Student: The surface this antibody Fv covers is a set of strands and a neighbouring helix on an Oxalobacteraceae protein, an HPr-rel-A system PqqD family peptide chaperone.

The target sequence is: MSKPMIWHIISPLSLHMRVWGNEAVAYDALSGNTHLLSLAAAQVLAKIREAPAHAASLAQVLTDLAPGESIDESHAKLEAILAELAGIFLITPAAP

The starting binder is: VH: EVQLVESGGGLIQPGGSLRLSCVVSGFTSKKYFDSWIRQAPGKGLEWVSVIYDSGDTYYADSVKGRFTISRDSSQNTLYLQMNSLRAEDTAVYYCARESIFEAAWGQGTLVTVSS VL: DIQMTQSPSPLSASVGDRVTITCQASQDIKEFLNWYQQKPGKAPKLLIHDNDTLQAGVPSRFSGSGSGTDFTFTISSLQPEDIATYYCQQEYNHKATFGGGTKVEIK

Folding the sequences together gives this model.
Amino acid sequence: MSKPMIWHIISPLSLHMRVWGNEAVAYDALSGNTHLLSLAAAQVLAKIREAPAHAASLAQVLTDLAPGESIDESHAKLEAILAELAGIFLITPAAP
Amino acid sequence: EVQLVESGGGLIQPGGSLRLSCVVSGFTSKKYFDSWIRQAPGKGLEWVSVIYDSGDTYYADSVKGRFTISRDSSQNTLYLQMNSLRAEDTAVYYCARESIFEAAWGQGTLVTVSS
Amino acid sequence: DIQMTQSPSPLSASVGDRVTITCQASQDIKEFLNWYQQKPGKAPKLLIHDNDTLQAGVPSRFSGSGSGTDFTFTISSLQPEDIATYYCQQEYNHKATFGGGTKVEIK
Repeated sequence: MSKPMIWHIISPLSLHMRVWGNEAVAYDALSGNTHLLSLAAAQVLAKIREAPAHAASLAQVLTDLAPGESIDESHAKLEAILAELAGIFLITPAAP
Repeated sequence: EVQLVESGGGLIQPGGSLRLSCVVSGFTSKKYFDSWIRQAPGKGLEWVSVIYDSGDTYYADSVKGRFTISRDSSQNTLYLQMNSLRAEDTAVYYCARESIFEAAWGQGTLVTVSS
Repeated sequence: DIQMTQSPSPLSASVGDRVTITCQASQDIKEFLNWYQQKPGKAPKLLIHDNDTLQAGVPSRFSGSGSGTDFTFTISSLQPEDIATYYCQQEYNHKATFGGGTKVEIK
């Protein structure tokens, strides 16, 4: 709440991604793990890989995927996605 | 070595049907998807269809409703059923199998749709 | 559908030249872009996936860069065996749209 977050890829050079239908595969060469991600999670991850990002810009990715959803709905989905991606050690938050 | 061999191409009149086959051997990755890509004579590449390991399929708008991608139970033979063929479907049809790190393509089979 | 526009087409260059091919997407595709090489009479071959990841066995003179809508494929020093048509392909969604291709010729 009191700590604005900028999200980063933990190991950018180790992350490889490929779209897989309405999902994606992410391979982390550092750990050797392969992860199956929702398309939404993969596109959030891809946005972070382009540049470290705040939640507001990442929520726009989700709004673009589902234009009928409100920004509040997109923020709720984003929180779940960020928790998932951090929990599998692909991203990490940092204070500005 | 990985080999993909297409067959089933030929000359057909507009409105006709053909079934293409693609036999895959030597592919070692266990997670993959298969595609058909076509190339009209003297033209560029056009994606046609994909089937994923889940069985989910997707089609280019130009062929949706007319073409069906499938595999046999062994997953080693890929098919493209082509119905209601049109002159603009004339092309070399390639099959491909892809994983996260590799892609292997066949040499193609020619389909000609002409009166 | 996502449209992919390549330039230049065609392209003539000398052996040893740096060759640059660009690809523009009609919408933001992040880094989900592949590059293929097709030599005359042959099936296409994937050179680069995920914008900048070289396939195994692809010479290091080939590279890719970009993100969003603008992407670049570079051959740092053109070799005679690099005569081919090069295609970009978006993989942002399952409808893997190709660019129109760039035929590279030796002067």

Tutor: Every structure and outcome here is computed, with no experiment behind it. Numbering runs sequentially along each chain. Binder residues are marked heavy or light, and unmarked ones belong to the target. The strands present M17, R18, V19 and W20, while the helix presents Q43, A46 and R49.

Student: Suppose heavy Y32F were present. Would the predicted binding be poorer?

Tutor: No, about as good as before. This CDR-H1 ring only grazes W20, with or without its hydroxyl, so little seems to be at stake. The starting design remains the incumbent, our best so far.

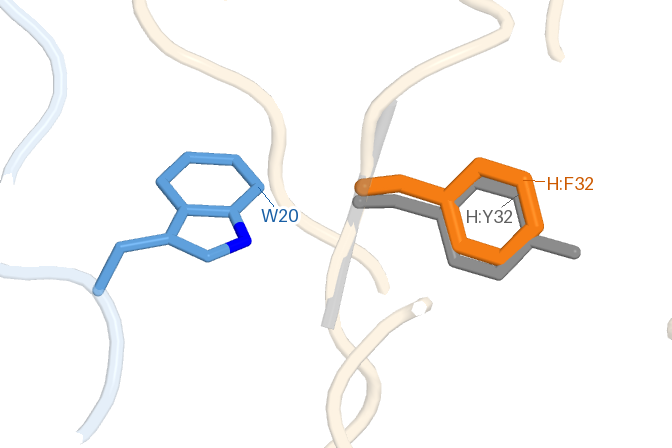
Heavy Y32F near W20, with the old side chain gray, the new one orange and the target's residues blue. Dashes in these pictures mark polar contacts in a single prediction; some don't hold up in repeat predictions, and the text doesn't count them.

Student: Does light Y92F help or hurt?

Tutor: Neither, in the prediction. This CDR-L3 tyrosine rests against Q43 and hydrogen-bonds to it. Phenylalanine keeps only the packing, which suggests the bond is dispensable. The incumbent stays.

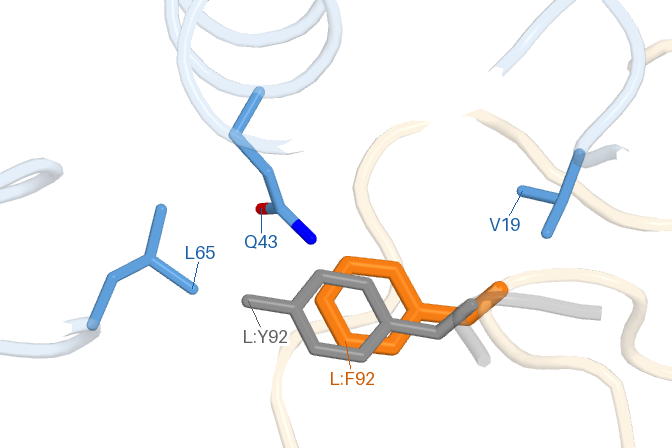
Light Y92F with V19, Q43 and L65.

Student: What's the predicted effect of heavy S99E with light K30L?

Tutor: Positive, and this mutant becomes the incumbent. In CDR-H3, heavy position 99 bonds to R18 through its backbone either way. In CDR-L1, the lysine lies against A46 and K47, whereas leucine lies against Q43 and A46. Taking a positive charge away from K47 may be useful, but neither edit can be credited alone. Elsewhere, heavy I100 reaches W20 and light H49 bonds to Y27, while heavy D53 loses its bond to W20.

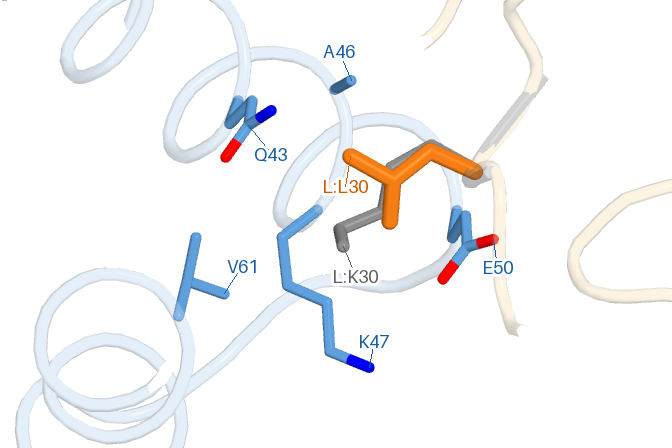
Light K30L with Q43, A46, K47, E50 and V61.

Student: Suppose light F32V and light Y92A were present. Would we expect a poorer binder?

Tutor: Yes, a far poorer one, with no reliable placement on the target. In the incumbent, light F32 of CDR-L1 covers M17, V19, A42 and A46, and light Y92 leans on Q43. Shrinking both rings probably leaves too little to fill that surface, though the blame can't be divided.

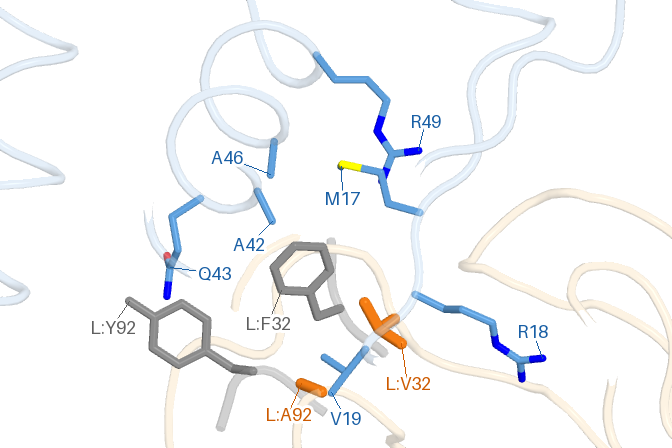
Light F32V and Y92A with M17, R18, V19, A42, Q43, A46 and R49.

Student: Does light H49T help or hurt?

Tutor: It is predicted to help, so we carry it forward. The framework histidine touches R18 and hydrogen-bonds to Y27, while threonine keeps only the R18 contact. A smaller residue may fit more easily there, but the contacts don't explain the gain.

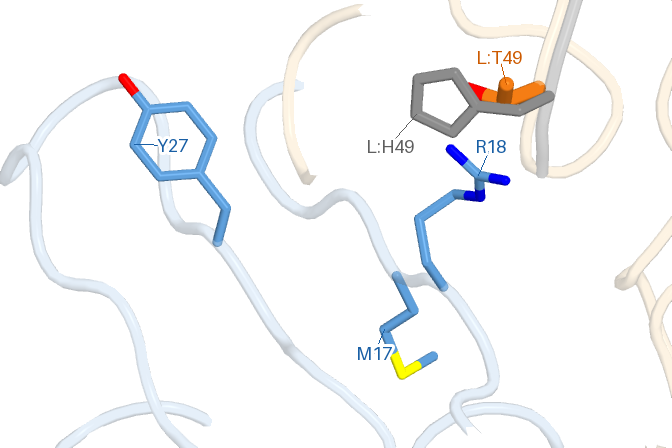
Light H49T with M17, R18 and Y27.

Student: What's the computed effect of light T53N?

Tutor: Neutral. In CDR-L2, threonine both touches H16 and hydrogen-bonds to it. Asparagine only touches it, so that bond appears to contribute little. We keep threonine.

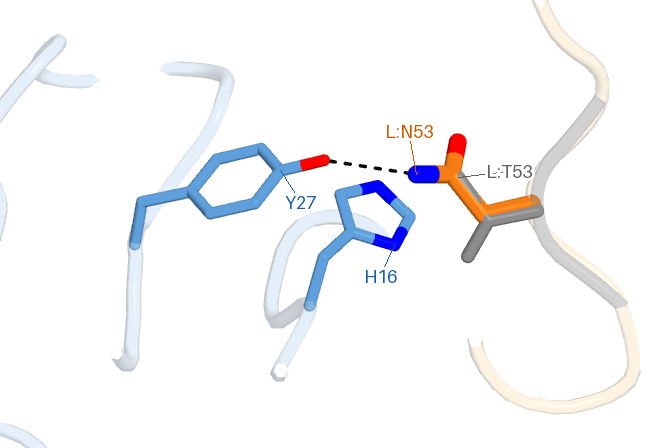
Light T53N with H16 and Y27.

Student: Suppose the mutant were heavy F33V. Would modelled binding suffer?

Tutor: Yes, severely, so heavy F33 stays. Both side chains meet W20 from CDR-H1, but valine offers far less surface. The broad tryptophan ring probably needs a broad partner, and merely touching it is not enough.

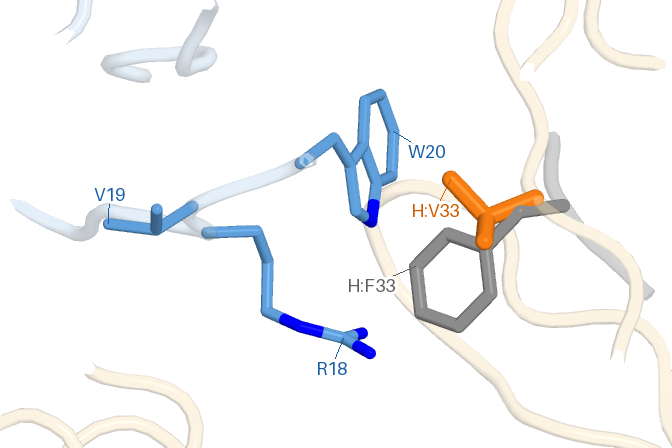
Heavy F33V with R18, V19 and W20.

Student: Does light F32M help or hurt?

Tutor: It hurts the predicted binding badly. Phenylalanine sits on M17, V19 and A46, bridging strand and helix. Methionine keeps V19 but shifts toward A42 and Q43. Light Y92 gains a backbone bond to Q43, while light E31 stops packing against E50 and light T53 against H16. A flexible hydrophobic chain seems a poor substitute for the flat ring, which we retain.

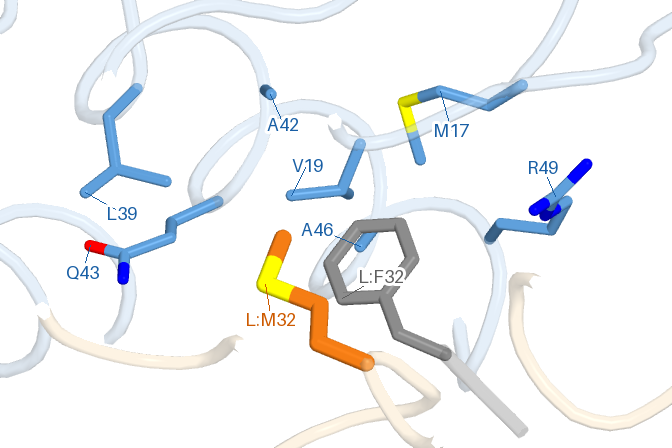
Light F32M with M17, V19, L39, A42, Q43, A46 and R49.

Student: What's the predicted effect of heavy Y32I with heavy F33D?

Tutor: Strongly negative, and no dependable binding arrangement emerges. In the incumbent, heavy Y32 skims W20 and heavy F33 presses against it. Replacing the latter with a small charged group is the likelier culprit, given the valine result, but this pair doesn't isolate it.

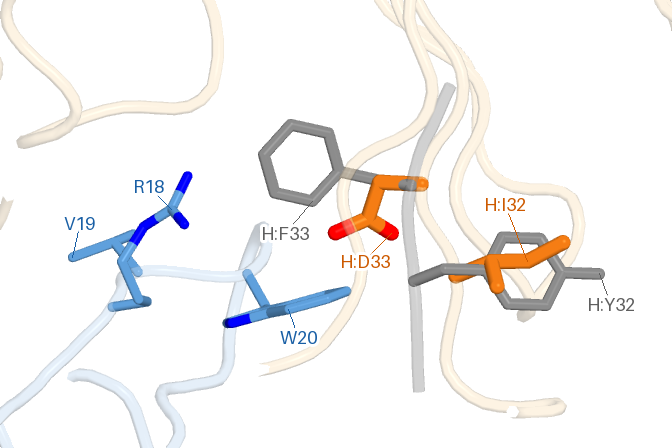
Heavy Y32I and F33D, laid onto the earlier design's pose, with R18, V19 and W20.

Student: Suppose light E91W were present. Would the prediction be poorer?

Tutor: Yes, far poorer, leaving the binder's position uncertain. This CDR-L3 glutamate forms a salt bridge with R18 and a hydrogen bond to the V19 backbone. Tryptophan removes the negative charge and adds bulk, presumably spoiling both. Glutamate stays.

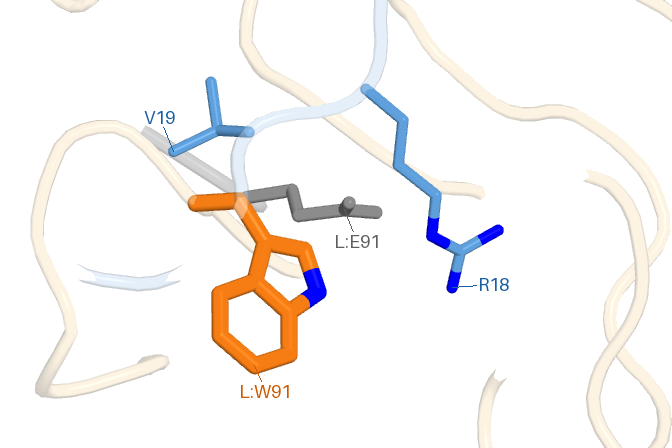
Light E91W with R18 and V19.

Student: Does heavy Y32K with heavy F33I help or hurt?

Tutor: It is predicted to hurt a great deal, so the incumbent holds. Lysine brushes W20 as tyrosine does, and isoleucine still rests on W20, while light T49 loses R18. The lysine may contribute, but the result again fits a need for a ring at heavy position 33.

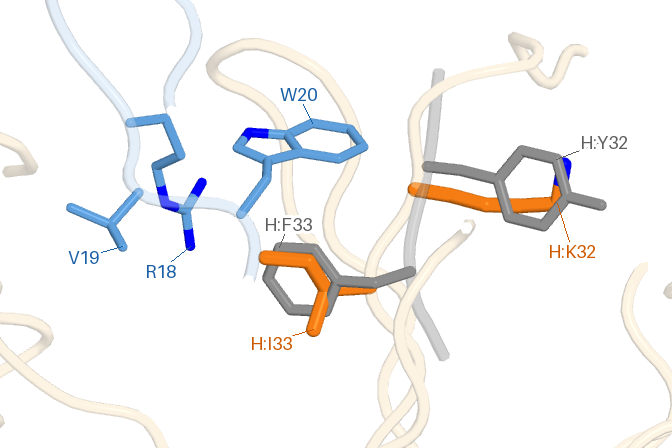
Heavy Y32K and F33I with R18, V19 and W20.

Student: What's the computed effect of light Y92F on the present incumbent?

Tutor: Positive, and it is adopted. As before, the ring stays against Q43 and gives up the hydrogen bond, but now light E91 also gains packing against V19. The binder has since acquired heavy S99E, light K30L and light H49T, so this edit's value apparently depends on its surroundings.

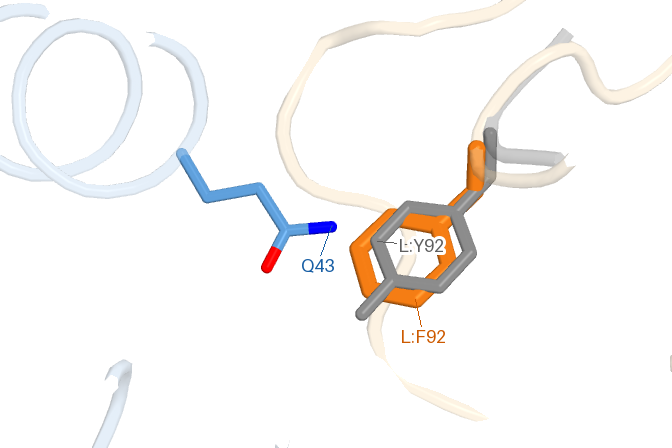
Light Y92F with Q43.

Student: Suppose heavy Y32F were added now. Would we expect a poorer binder?

Tutor: No, about as good as before. Either ring makes only glancing contact with W20, and light E91 gives up its packing on V19 at no evident cost. We keep tyrosine.

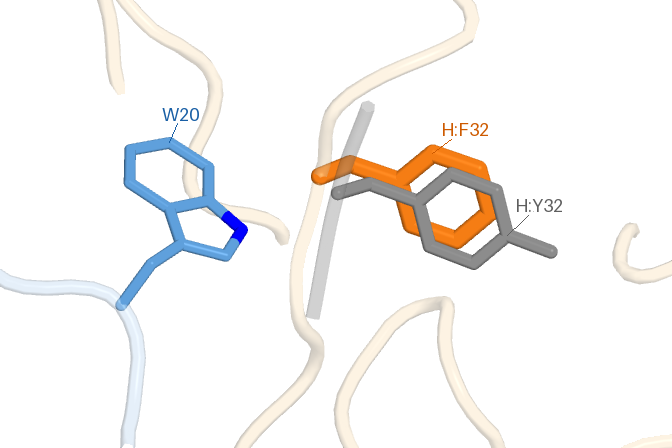
Heavy Y32F with W20.

Student: Does light E91R help or hurt?

Tutor: It hurts greatly in the prediction and is dropped. Glutamate lies against R18 and V19 and pairs with the charge of R18, whereas arginine finds no stable contact. Light E31 also loses contacts with R49 and E50. Repulsion from R18 is plausible, and together with the tryptophan result this suggests the site wants an acid.

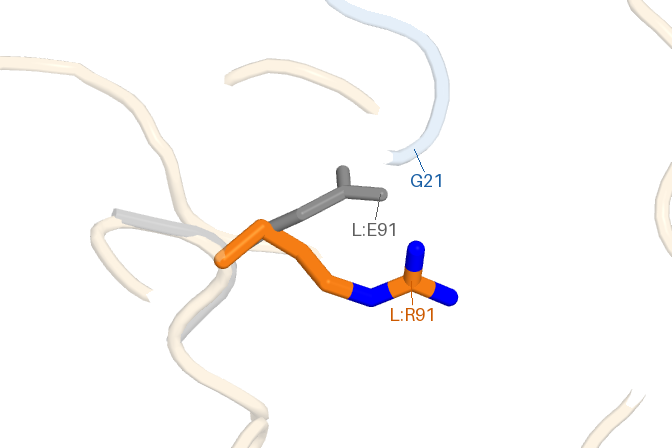
Light E91R, with the old binder laid onto the new pose and G21 drawn.

Student: What's the predicted effect of heavy E99L with light E31R?

Tutor: Negative, so neither is kept. Heavy position 99 retains its backbone bond to R18. Light E31, in CDR-L1, lies against R49 and E50, forming a salt bridge with the former and bonding to the latter's backbone despite their shared charge. Arginine trades all that for a like charge beside R49, and light E91 loses its V19 packing. The charge reversal looks responsible, although the leucine may share the blame.

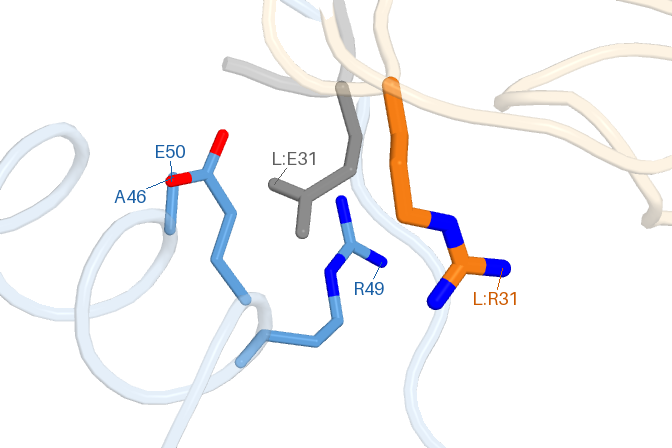
Light E31R with A46, R49 and E50.

Student: Suppose heavy Y58Q and heavy E98Y were present. Would modelled binding be poorer?

Tutor: Yes, and the incumbent stands. In CDR-H2, heavy Y58 hydrogen-bonds to N22, while glutamine makes no lasting contact. In CDR-H3, heavy E98 forms a salt bridge with R18, while tyrosine only skims R18 and W20. Light T49 also loses R18. Either edit could account for the decline.

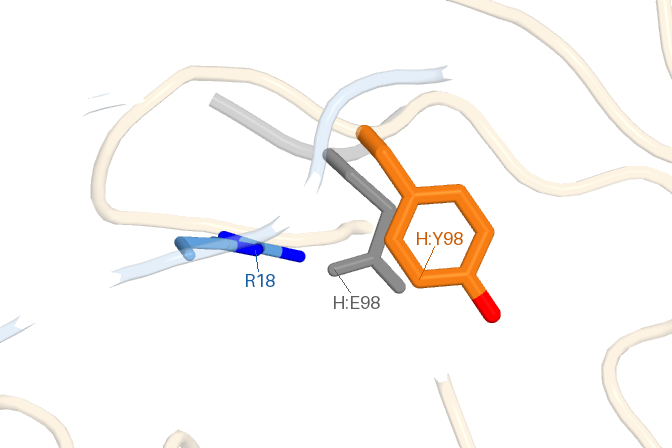
Heavy E98Y with R18.

Student: Does heavy E98D help or hurt?

Tutor: It is predicted to help, giving a new incumbent. Aspartate keeps the salt bridge to R18, and light E91 exchanges its packing on V19 for a bond to that residue's backbone. The shorter acid may let both carboxylates settle better around R18.

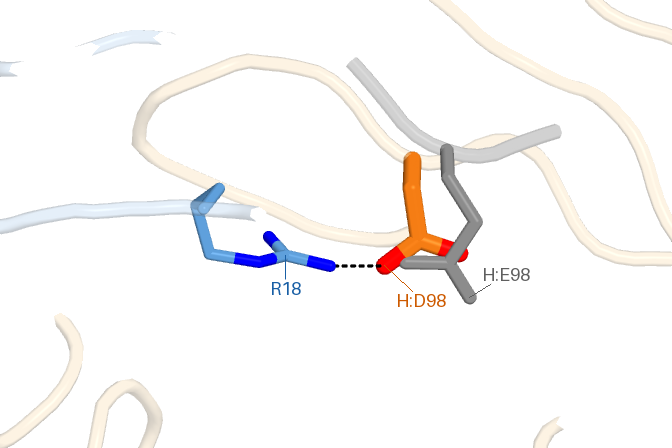
Heavy E98D with R18.

Student: What's the computed effect of light D50K?

Tutor: Strongly negative, so aspartate stays. From CDR-L2 it touches M17, bonds to the M17 backbone and forms a salt bridge with R49. Lysine loses these and puts a positive charge near R49, probably the main problem. The heavy chain gains contacts at W20, R18 and H16, but salt bridges from heavy K31 to E23 and light D28 to K47 disappear, as does the backbone bond from heavy Y32 to W20.

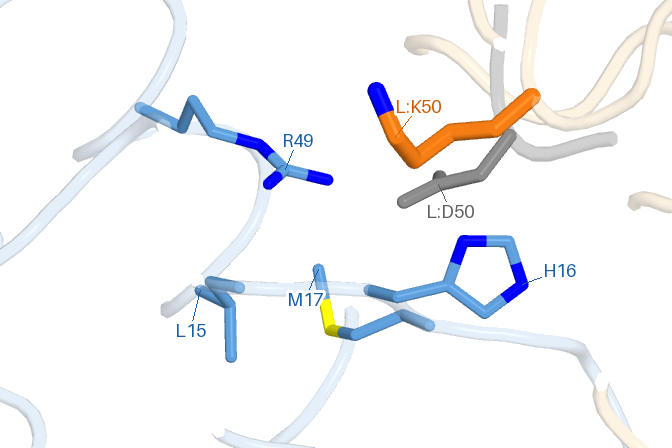
Light D50K with L15, H16, M17 and R49.

Student: Which design comes out best overall?

Tutor: The one carrying heavy E98D and S99E with light K30L, H49T and Y92F. Its interface is modelled with confidence, and its predicted binding is far better than the starting design's.

Its sequence is: VH: EVQLVESGGGLIQPGGSLRLSCVVSGFTSKKYFDSWIRQAPGKGLEWVSVIYDSGDTYYADSVKGRFTISRDSSQNTLYLQMNSLRAEDTAVYYCARDEIFEAAWGQGTLVTVSS VL: DIQMTQSPSPLSASVGDRVTITCQASQDILEFLNWYQQKPGKAPKLLITDNDTLQAGVPSRFSGSGSGTDFTFTISSLQPEDIATYYCQQEFNHKATFGGGTKVEIK

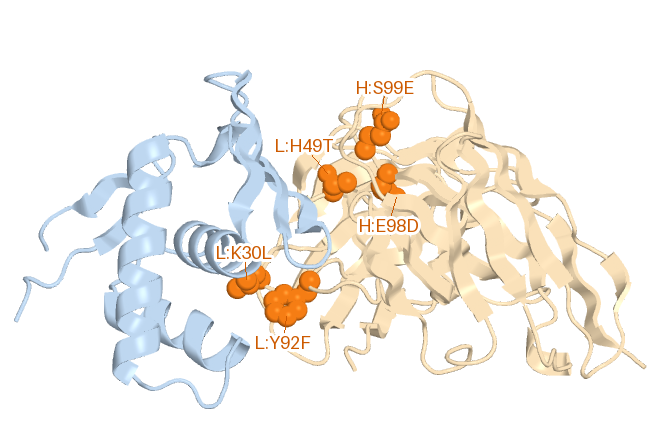
The final complex, with the target pale blue, the binder pale orange and side chains that differ from the start as orange spheres.

Student: So what does this target want from a binder?

Tutor: The predictions favor aromatic rings on its hydrophobic patches and acids beside its arginines. Phenylalanine suits heavy 33, against W20, and light 32, across M17, V19 and A46. R18 is best served by glutamate at light 91 and aspartate at heavy 98. R49 favors aspartate at light 50 and probably glutamate at light 31.

Around that core, they favor threonine at light 49, phenylalanine at light 92 in the later setting, and leucine at light 30 together with glutamate at heavy 99. Heavy 32 tolerates tyrosine or phenylalanine, and light 53 threonine or asparagine, so not every hydrogen bond needs preserving. They argue against replacing the rings at heavy 33 and light 32 with smaller or more flexible side chains, putting bulk at light 91, or facing R18 or R49 with a positive charge.